# Reading an antibody interface on a DUF4296 protein

The target is a DUF4296 domain-containing protein from unclassified Bacteroidota, possibly just one domain of it: MKDKLKYIIFSILICCLFACSQNKDNLKKKQSPYILNRDSMINILVDIHLAEAYISYMQNKTANIKSTTKATYDSLLKRHNITIEILDSNLYYYASKPKELENMYQEVIMKITQK

The starting binder is an antibody Fv: VH: QVQLQESGPGLVKPSETLSLTCTVSGGSIRNSFYSWGWIRQPPGKGLEWIGSIYFTGSTNYNPSLKSRVTISVDTSKNQFSLKMNSMTAADTAVYYCAREFSLGSQLTGRIFLIYFDYWGQGTLVTVSS VL: QSALTQPPSVSGAPGQRVAISCTGSSANIGGGSAVHWYQQLPRTAPKLLIYGNDNRPSGVPDRFSGSQSGTSASLVITGLQPEDEADYFCQSLDRSLNAAVFGTGTKVTVL

Modelled complex:
Amino acid sequence: MKDKLKYIIFSILICCLFACSQNKDNLKKKQSPYILNRDSMINILVDIHLAEAYISYMQNKTANIKSTTKATYDSLLKRHNITIEILDSNLYYYASKPKELENMYQEVIMKITQK
Amino acid sequence: QVQLQESGPGLVKPSETLSLTCTVSGGSIRNSFYSWGWIRQPPGKGLEWIGSIYFTGSTNYNPSLKSRVTISVDTSKNQFSLKMNSMTAADTAVYYCAREFSLGSQLTGRIFLIYFDYWGQGTLVTVSS
Amino acid sequence: QSALTQPPSVSGAPGQRVAISCTGSSANIGGGSAVHWYQQLPRTAPKLLIYGNDNRPSGVPDRFSGSQSGTSASLVITGLQPEDEADYFCQSLDRSLNAAVFGTGTKVTVL
Repeated sequence: MKDKLKYIIFSILICCLFACSQNKDNLKKKQSPYILNRDSMINILVDIHLAEAYISYMQNKTANIKSTTKATYDSLLKRHNITIEILDSNLYYYASKPKELENMYQEVIMKITQK
Repeated sequence: QVQLQESGPGLVKPSETLSLTCTVSGGSIRNSFYSWGWIRQPPGKGLEWIGSIYFTGSTNYNPSLKSRVTISVDTSKNQFSLKMNSMTAADTAVYYCAREFSLGSQLTGRIFLIYFDYWGQGTLVTVSS
Repeated sequence: QSALTQPPSVSGAPGQRVAISCTGSSANIGGGSAVHWYQQLPRTAPKLLIYGNDNRPSGVPDRFSGSQSGTSASLVITGLQPEDEADYFCQSLDRSLNAAVFGTGTKVTVL
């Protein structure tokens, strides 16, 4: 099960890097914080939960979990063409809308379990 | 339905270490959407968040208590635990474990959303010489 | 410790409306952190009453409502009933402390 999750995450990362790189250029700029739309944020939340599950899986298997965590989040940021500042501001923004966030989580859970 | 139950000694001598365990039933502690928290309440007073743990072992602590608190998890027993060093009379309180809905980042340690949807019954810990 | 201020007590007769304020700072409520409310009946554990400013968990009557504006939040109980006599605590996230912070607590007395 844990090995299968690791493989699934690696496969998602590879595919997403190729597909997303062109779309990300418009969001990489170091500009004022902006709000991502609901569907983009749902996809980011899916990837956060998958990334954290991967990091959890790797915690007993690596001498340097800190470096693994950073690399995993760097890949997530690149795949979604956002900076950590944009991610943080959007997490705060959507956390301030708990009713909307709860509805978004229904879709997040569905996407994680569909694979 | 998830249920939480605290266990541990009700009496601790000054300067000694408190050790409490929370047993989770009706659901798995290995859940990527929840963390597991400790909150205390001195008699007749308010609530103070002590800290929380994700099932991977990642922790967040109240800065006011961080220097003397350790929270740990044993996923094989479906349990998480609190150790608090250097207990004083001011630490006399009811100690609660709780399931925590939270949104945070393992990269930064930053919390973005945190609230507690299921609570244990609480256990009174008295610090007395 | 607590960064959120609540009145120590409020009271009302059955059927009346009572409101409980919860005042924070720009580091928590004023910075956009959601406010959650807990009911603590005598000699029991707290129970989540309101989450995310205004959402009621299943089983919480609609006479309980929450709101947030600026640096403050409010819990309103309409149609006050004897079983509503309890302590009520607000809670939010303090971004500067990176910590859950609770209010000072309000005892609701039903006259």

Numbering is sequential along each chain. H: and L: mark the binder's heavy and light chains, and unprefixed residues belong to the target.

The site is helical, mixing hydrophobic side chains such as Leu91, Tyr92 and Tyr105 with the acids Glu52, Asp88 and Glu102. CDR-H3 supplies most of the starting contacts. Each mutant is built on the baseline, the best design so far. All structures and effects on binding here are model predictions, not measurements.

## 1. L:p.Asn53Asp

This CDR-L2 substitution is expected to leave affinity about the same. L:Asn53 has no stable target contact, and the aspartate only grazes Pro98, so its new charge has no evident partner.

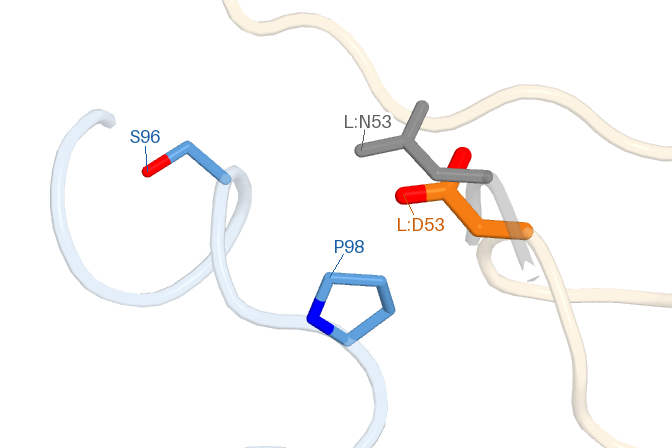
L:p.Asn53Asp near Ser96 and Pro98, with the old side chain gray, the new one orange and target residues blue. Here and below, any dashes link polar atoms that lie close in one sampled model; the text counts only contacts that most of the models share.

## 2. H:p.Phe55Tyr, L:p.Tyr51Phe and L:p.Arg95Asp

Predicted affinity hardly moves. In CDR-H2, H:Tyr55 gives up the phenylalanine's packing on Ser56, and in CDR-L3, L:Asp95 keeps only a glancing contact with Tyr92. Framework residue L:Phe51 cannot hydrogen-bond to Glu102 but packs against it and Pro98. Fresh hydrophobic contacts from H:Leu103 and H:Leu113 may offset the losses.

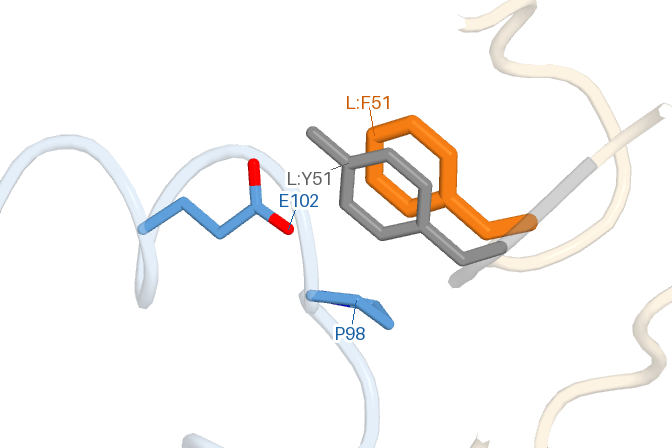
L:p.Tyr51Phe beside Pro98 and Glu102.

## 3. H:p.Phe112Tyr

This substitution is expected to enhance affinity greatly. The CDR-H3 phenylalanine lies against Asp88, Leu91 and Tyr92. Tyrosine preserves that packing and adds a hydrogen bond to Asp88, which suits a patch where an acid borders a hydrophobic surface.

Other contacts shift too: H:Ser105 now hydrogen-bonds to Tyr73, and H:Thr56 to Ser56 in place of Gln59. The benefit may therefore extend beyond the hydroxyl itself. This mutant becomes the baseline.

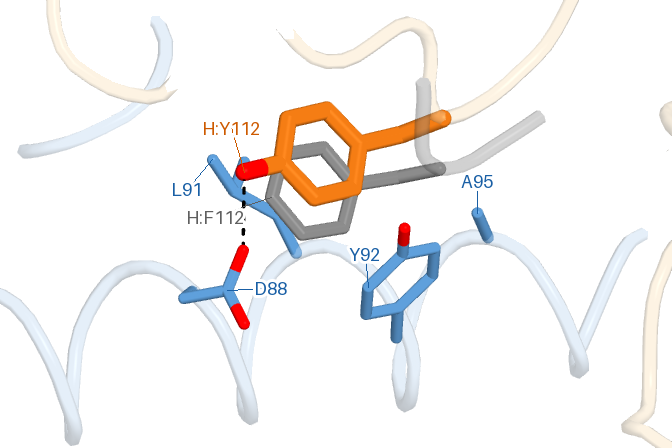
H:p.Phe112Tyr with Asp88, Leu91, Tyr92 and Ala95.

## 4. H:p.Gly57Ser, H:p.Leu103Val and H:p.Tyr112Leu

A large reduction in affinity is expected, and the antibody adopts a different pose. H:Leu112 still meets Leu91 and Tyr92 but loses Asp88. H:Val103 keeps Leu91 while trading Leu45 for Ala95, and H:Ser57 lacks even the glycine's faint contact with Gln59. Losing the tyrosine is a plausible cause, though it is not isolated here.

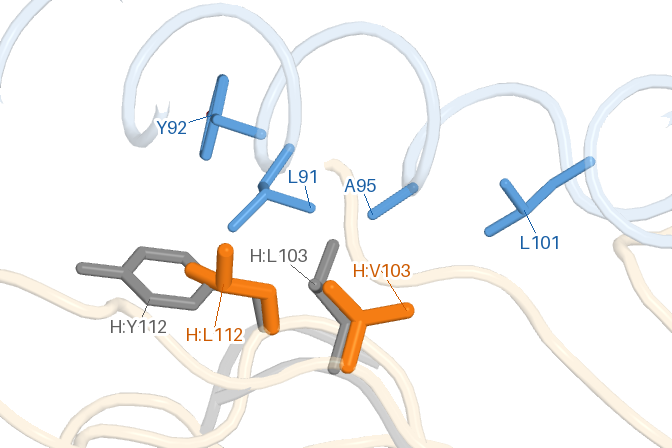
H:p.Tyr112Leu and H:p.Leu103Val near Leu91, Tyr92, Ala95 and Leu101, with the old binder overlaid on the new pose.

## 5. H:p.Ile111Phe and H:p.Tyr112Gly

The pair is expected to reduce affinity sharply. H:Ile111 only brushes Tyr92 in the baseline, whereas glycine at H:112 removes a well-engaged side chain and may loosen the loop. The mutant's placement is too uncertain for its contacts to be interpreted.

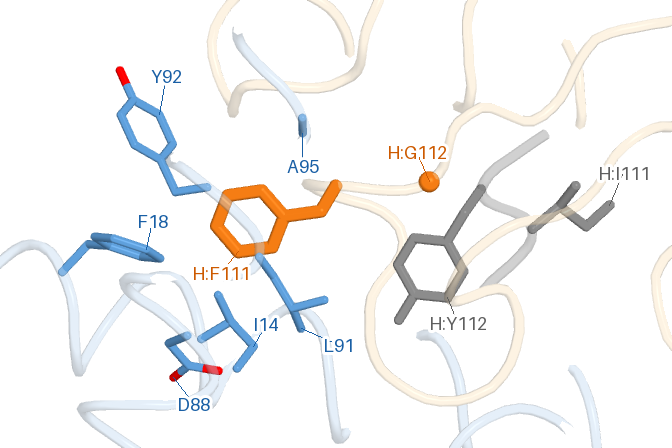
H:p.Tyr112Gly and H:p.Ile111Phe, with target residues including Asp88, Leu91 and Tyr92.

## 6. H:p.Gln106Arg, H:p.Tyr112Phe and L:p.Ser33Ala

Little change in affinity is expected. In CDR-H3, H:Arg106 replaces the glutamine's hydrogen bonds to Glu52 and Ser56 with a salt bridge to Glu52. H:Phe112 keeps its packing but loses the bond to Asp88, and L:33 stays off the target. Since this undoes a strongly favorable substitution, the arginine may be compensating.

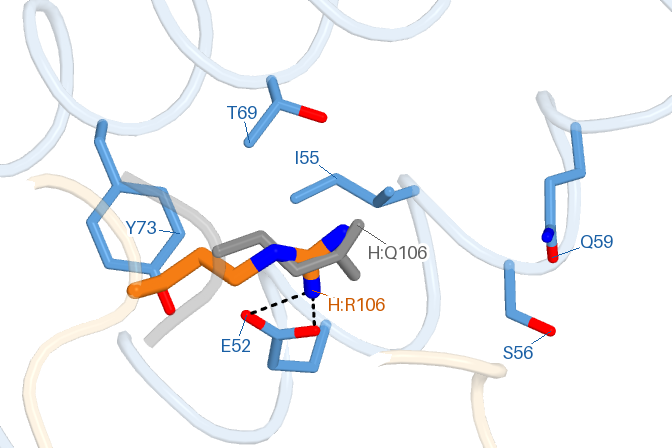
H:p.Gln106Arg among Glu52, Ile55, Ser56, Gln59, Thr69 and Tyr73.

## 7. L:p.Tyr51Phe

On its own, this substitution is expected to be roughly neutral for affinity. The ring still rests on Glu102, but the hydrogen bond goes. That bond apparently adds little, perhaps because water serves the glutamate equally well.

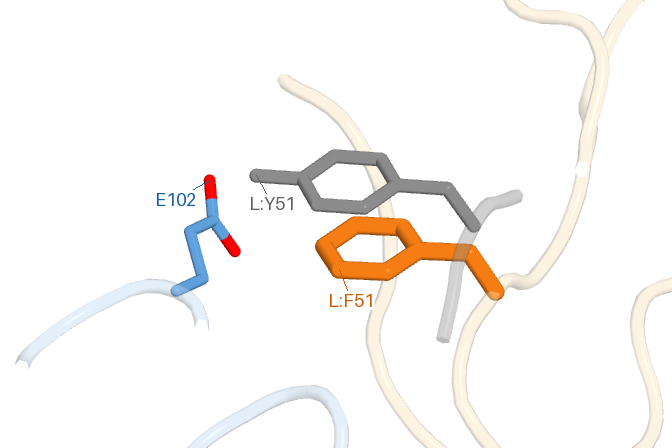
L:p.Tyr51Phe next to Glu102.

## 8. H:p.Ser105Thr, H:p.Gln106Arg and L:p.Ser33Asn

Together these are expected to enhance affinity. H:Arg106 retains the glutamine's backbone hydrogen bond to Glu52, its bond to Ser56 and its packing on Glu52 and Ile55. It adds a salt bridge to Glu52 and a hydrogen bond to Gln59.

H:Thr105, with its extra methyl group, exchanges the serine's bond to Tyr73 for packing on Ile48. L:Asn33, in CDR-L1, just reaches Tyr92. The charge pairing is an attractive explanation, but the credit cannot be divided. All three substitutions enter the baseline.

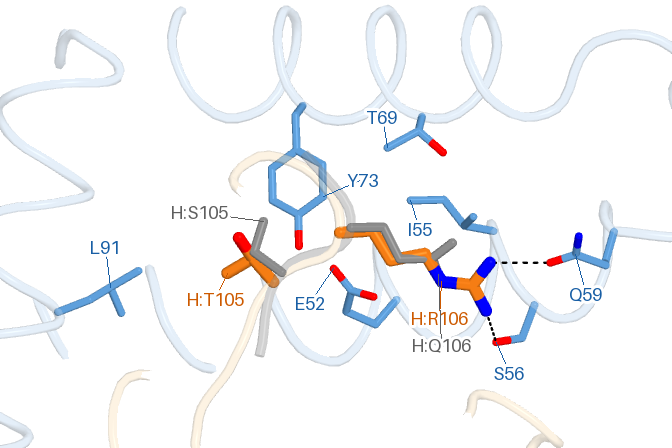
H:p.Gln106Arg and H:p.Ser105Thr, with target residues including Glu52, Ile55, Ser56, Gln59 and Tyr73.

## 9. H:p.Phe33Tyr, H:p.Phe101Tyr and H:p.Tyr112Ile

Affinity is expected to fall steeply. In CDR-H1, H:Tyr33 keeps Tyr105 and Ile109 and trades Val108 for His49 and Ile112. H:Tyr101 leaves Tyr105 and hydrogen-bonds to the backbone of Leu101 and Glu102. Meanwhile H:Ile112 loses Asp88, and the H:Arg110 salt bridge to that acid disappears. The new bonds seem unable to make up for releasing Asp88.

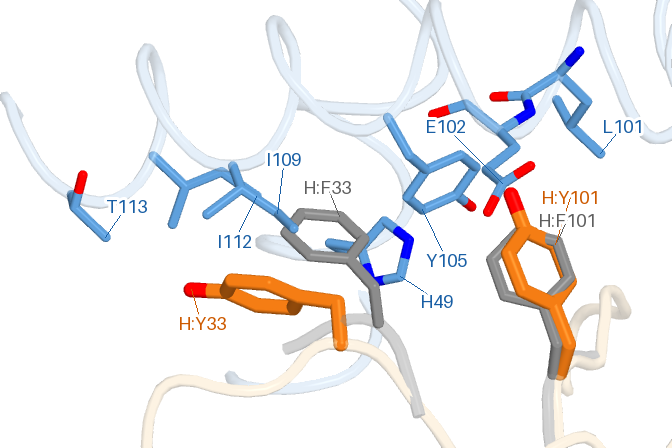
H:p.Phe33Tyr and H:p.Phe101Tyr, with target residues including His49, Leu101, Glu102, Tyr105 and Ile109.

## 10. H:p.Ser58Arg and L:p.Tyr51Gln

This mutant is expected to enhance affinity. In CDR-H2, H:Ser58 scarcely meets Ser56, but the longer, positive arginine reaches Glu52 and joins H:Arg106 in salt-bridging it. L:Gln51 gives up the tyrosine's packing on Pro98 and Lys99 and its bond to Glu102, keeping only light contact. The added salt bridge is the likelier contributor, although neither substitution is tested alone. Both carry forward.

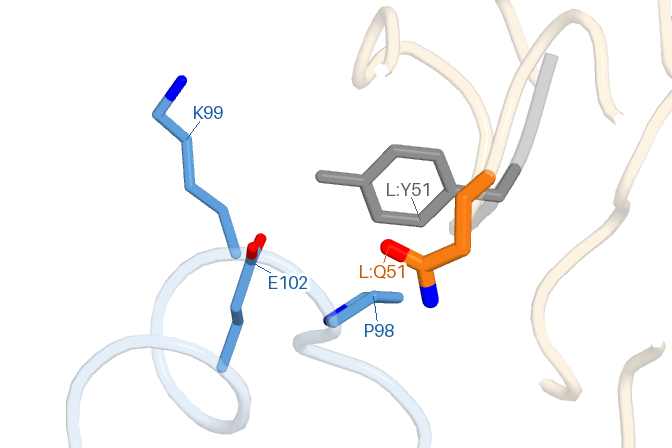
L:p.Tyr51Gln near Pro98, Lys99 and Glu102.

## 11. H:p.Arg106Leu, L:p.Gln51Met and L:p.Arg95Trp

These substitutions are expected to reduce affinity. H:Leu106 keeps the backbone bond to Glu52 and packs on Glu52 and Ile55, but loses the salt bridge and the bond to Ser56. L:Trp95 loses the arginine's contact with Tyr92, while L:Met51 remains as marginal as the glutamine. Hydrophobic packing alone seems a poor match for Glu52.

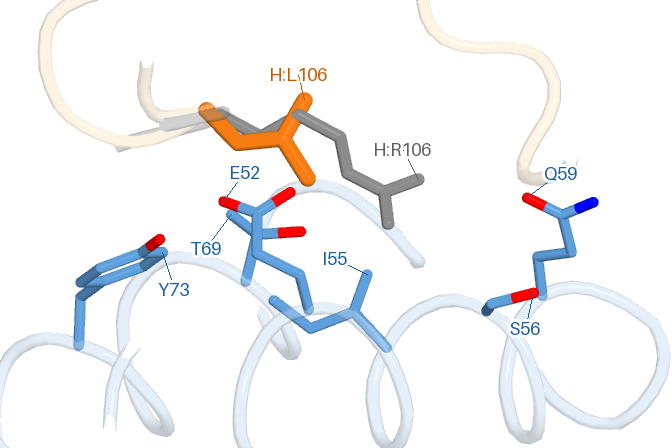
H:p.Arg106Leu, with target residues including Glu52, Ile55 and Ser56.

## 12. H:p.Gly104Arg

Here the prediction is reduced affinity. This CDR-H3 glycine lightly touches Ile48 and Glu52, yet arginine finds no lasting partner. H:Arg58 also loses its packing on Glu52, and H:Arg106 its bond to that residue's backbone. The loop may need glycine's small size or flexibility here.

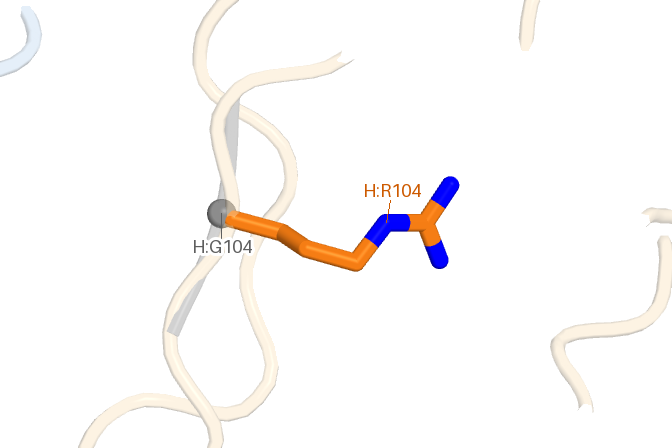
H:p.Gly104Arg, with no target residue close enough to draw.

## 13. H:p.Arg106Tyr and H:p.Tyr112Pro

This combination is expected to reduce affinity severely. H:Tyr106 packs on Glu52 and Tyr73 without the arginine's salt bridge or hydrogen bonds. H:Pro112 touches Leu91 and Tyr92 but not Asp88, and may distort the loop. Polar contacts to both acids suffer at once.

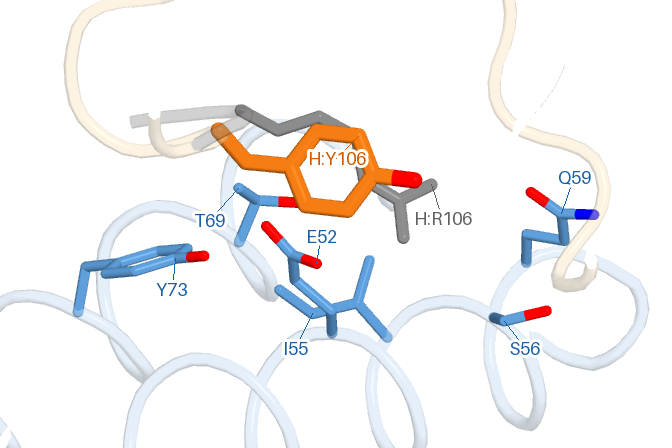
H:p.Arg106Tyr, with target residues including Glu52, Ile55, Ser56 and Tyr73.

## 14. H:p.Tyr112Ile

Alone, this substitution is expected to cost a great deal of affinity. Isoleucine still packs on Leu91 and Tyr92, but neither packs against Asp88 nor hydrogen-bonds to it. Hydrophobicity is apparently insufficient without the ring's reach, and this substitution could account for much of the loss in mutant 9.

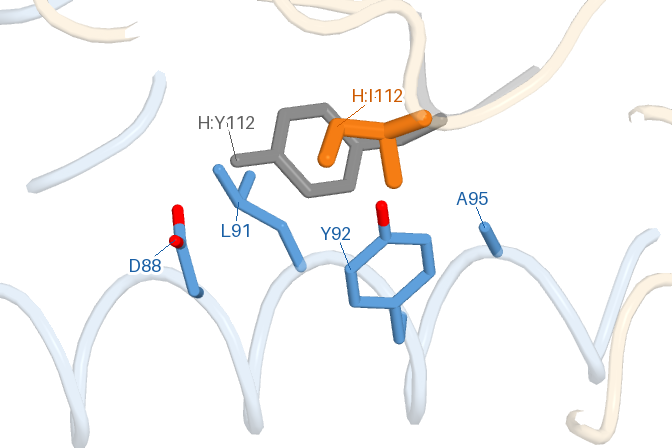
H:p.Tyr112Ile with Asp88, Leu91, Tyr92 and Ala95.

## 15. H:p.Tyr34Leu

No appreciable effect on affinity is expected. Although this position sits in CDR-H1 beside H:Phe33, neither tyrosine nor leucine makes a persistent target contact.

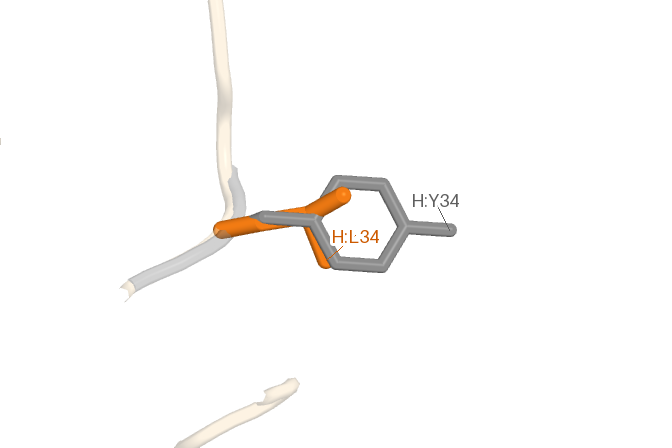
H:p.Tyr34Leu, with no target residue within drawing range.

## 16. H:p.Thr56Val and H:p.Thr105Ser

Lower affinity is expected from this pair. H:Val56 has threonine's shape and still packs on Ser56, but lacks the hydroxyl to bond with it. H:Ser105 regains a hydrogen bond to Tyr73 while losing the threonine's packing on Ile48 and Tyr73. Either loss could be responsible.

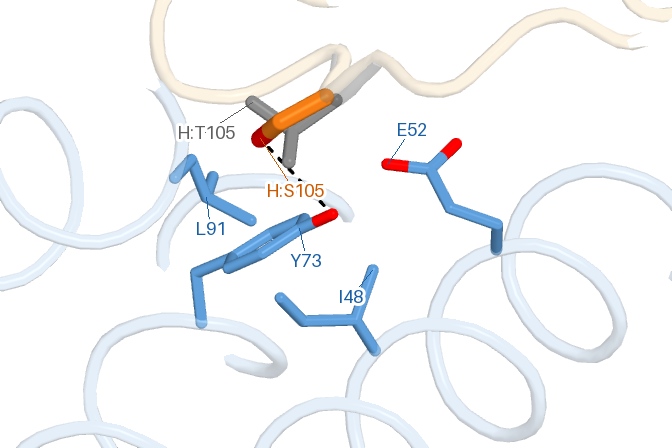
H:p.Thr105Ser among Ile48, Glu52, Tyr73 and Leu91.

## 17. H:p.Leu113Asn and L:p.Leu93Phe

The mutant is expected to reduce affinity substantially. H:Leu113 in CDR-H3 only skims Ala95 and Leu101, and asparagine gains a hydrogen bond to the Ala95 backbone. In CDR-L3, L:Phe93 loses the leucine's slight contact with Tyr92, and L:Arg95 stops packing there. These modest changes do not explain so large a drop; the leucines may help support the loops.

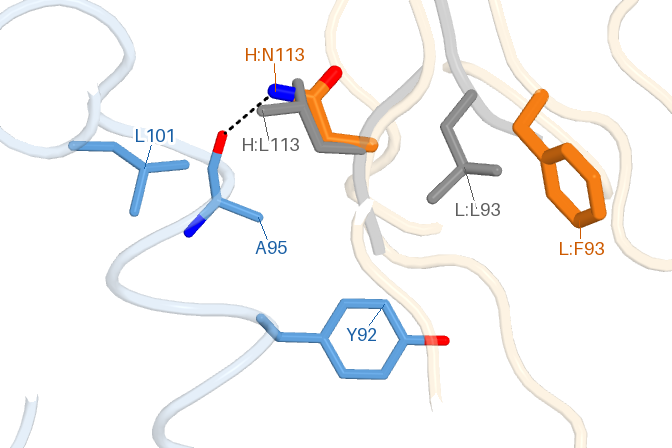
H:p.Leu113Asn and L:p.Leu93Phe near Tyr92, Ala95 and Leu101.

## The final design

The best design overall is mutant 10, which carries H:p.Ser58Arg, H:p.Ser105Thr, H:p.Gln106Arg, H:p.Phe112Tyr, L:p.Ser33Asn and L:p.Tyr51Gln. Its interface is modelled with confidence, and its expected affinity is far above that of the starting antibody.

Its sequence is: VH: QVQLQESGPGLVKPSETLSLTCTVSGGSIRNSFYSWGWIRQPPGKGLEWIGSIYFTGRTNYNPSLKSRVTISVDTSKNQFSLKMNSMTAADTAVYYCAREFSLGTRLTGRIYLIYFDYWGQGTLVTVSS VL: QSALTQPPSVSGAPGQRVAISCTGSSANIGGGNAVHWYQQLPRTAPKLLIQGNDNRPSGVPDRFSGSQSGTSASLVITGLQPEDEADYFCQSLDRSLNAAVFGTGTKVTVL

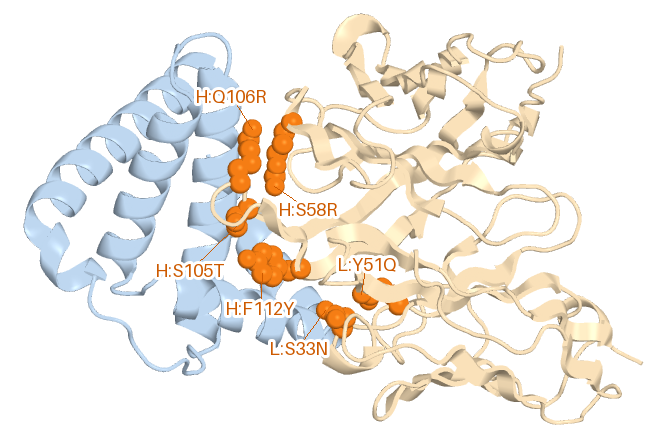
The final complex, with the target pale blue, the binder pale orange and side chains that differ from the start as orange spheres.

## What this target wants

The predictions most clearly favor tyrosine at H:112, packing on Leu91 and Tyr92 while hydrogen-bonding to Asp88, which H:Arg110 also salt-bridges. Phenylalanine is the only workable fallback seen. Every mutant with leucine, isoleucine, proline or glycine there is predicted to bind far more weakly.

Around Glu52, the favored designs place arginine at H:58 and H:106, with threonine at H:56 for bonding to Ser56 and at H:105 for packing on Ile48 and Tyr73. These preferences come from combined substitutions and are less certain. H:Phe33, H:Phe101, H:Leu103 and H:Leu107 supply hydrophobic packing across the helices. L:51, L:53 and H:34 appear tolerant of the changes tried.

The predictions argue against giving up the polar contacts to Asp88 or Glu52 for packing alone, putting arginine in place of H:Gly104, or replacing H:Leu113 and L:Leu93 together. They favor side chains that both fit the helical surface and pair with those acids.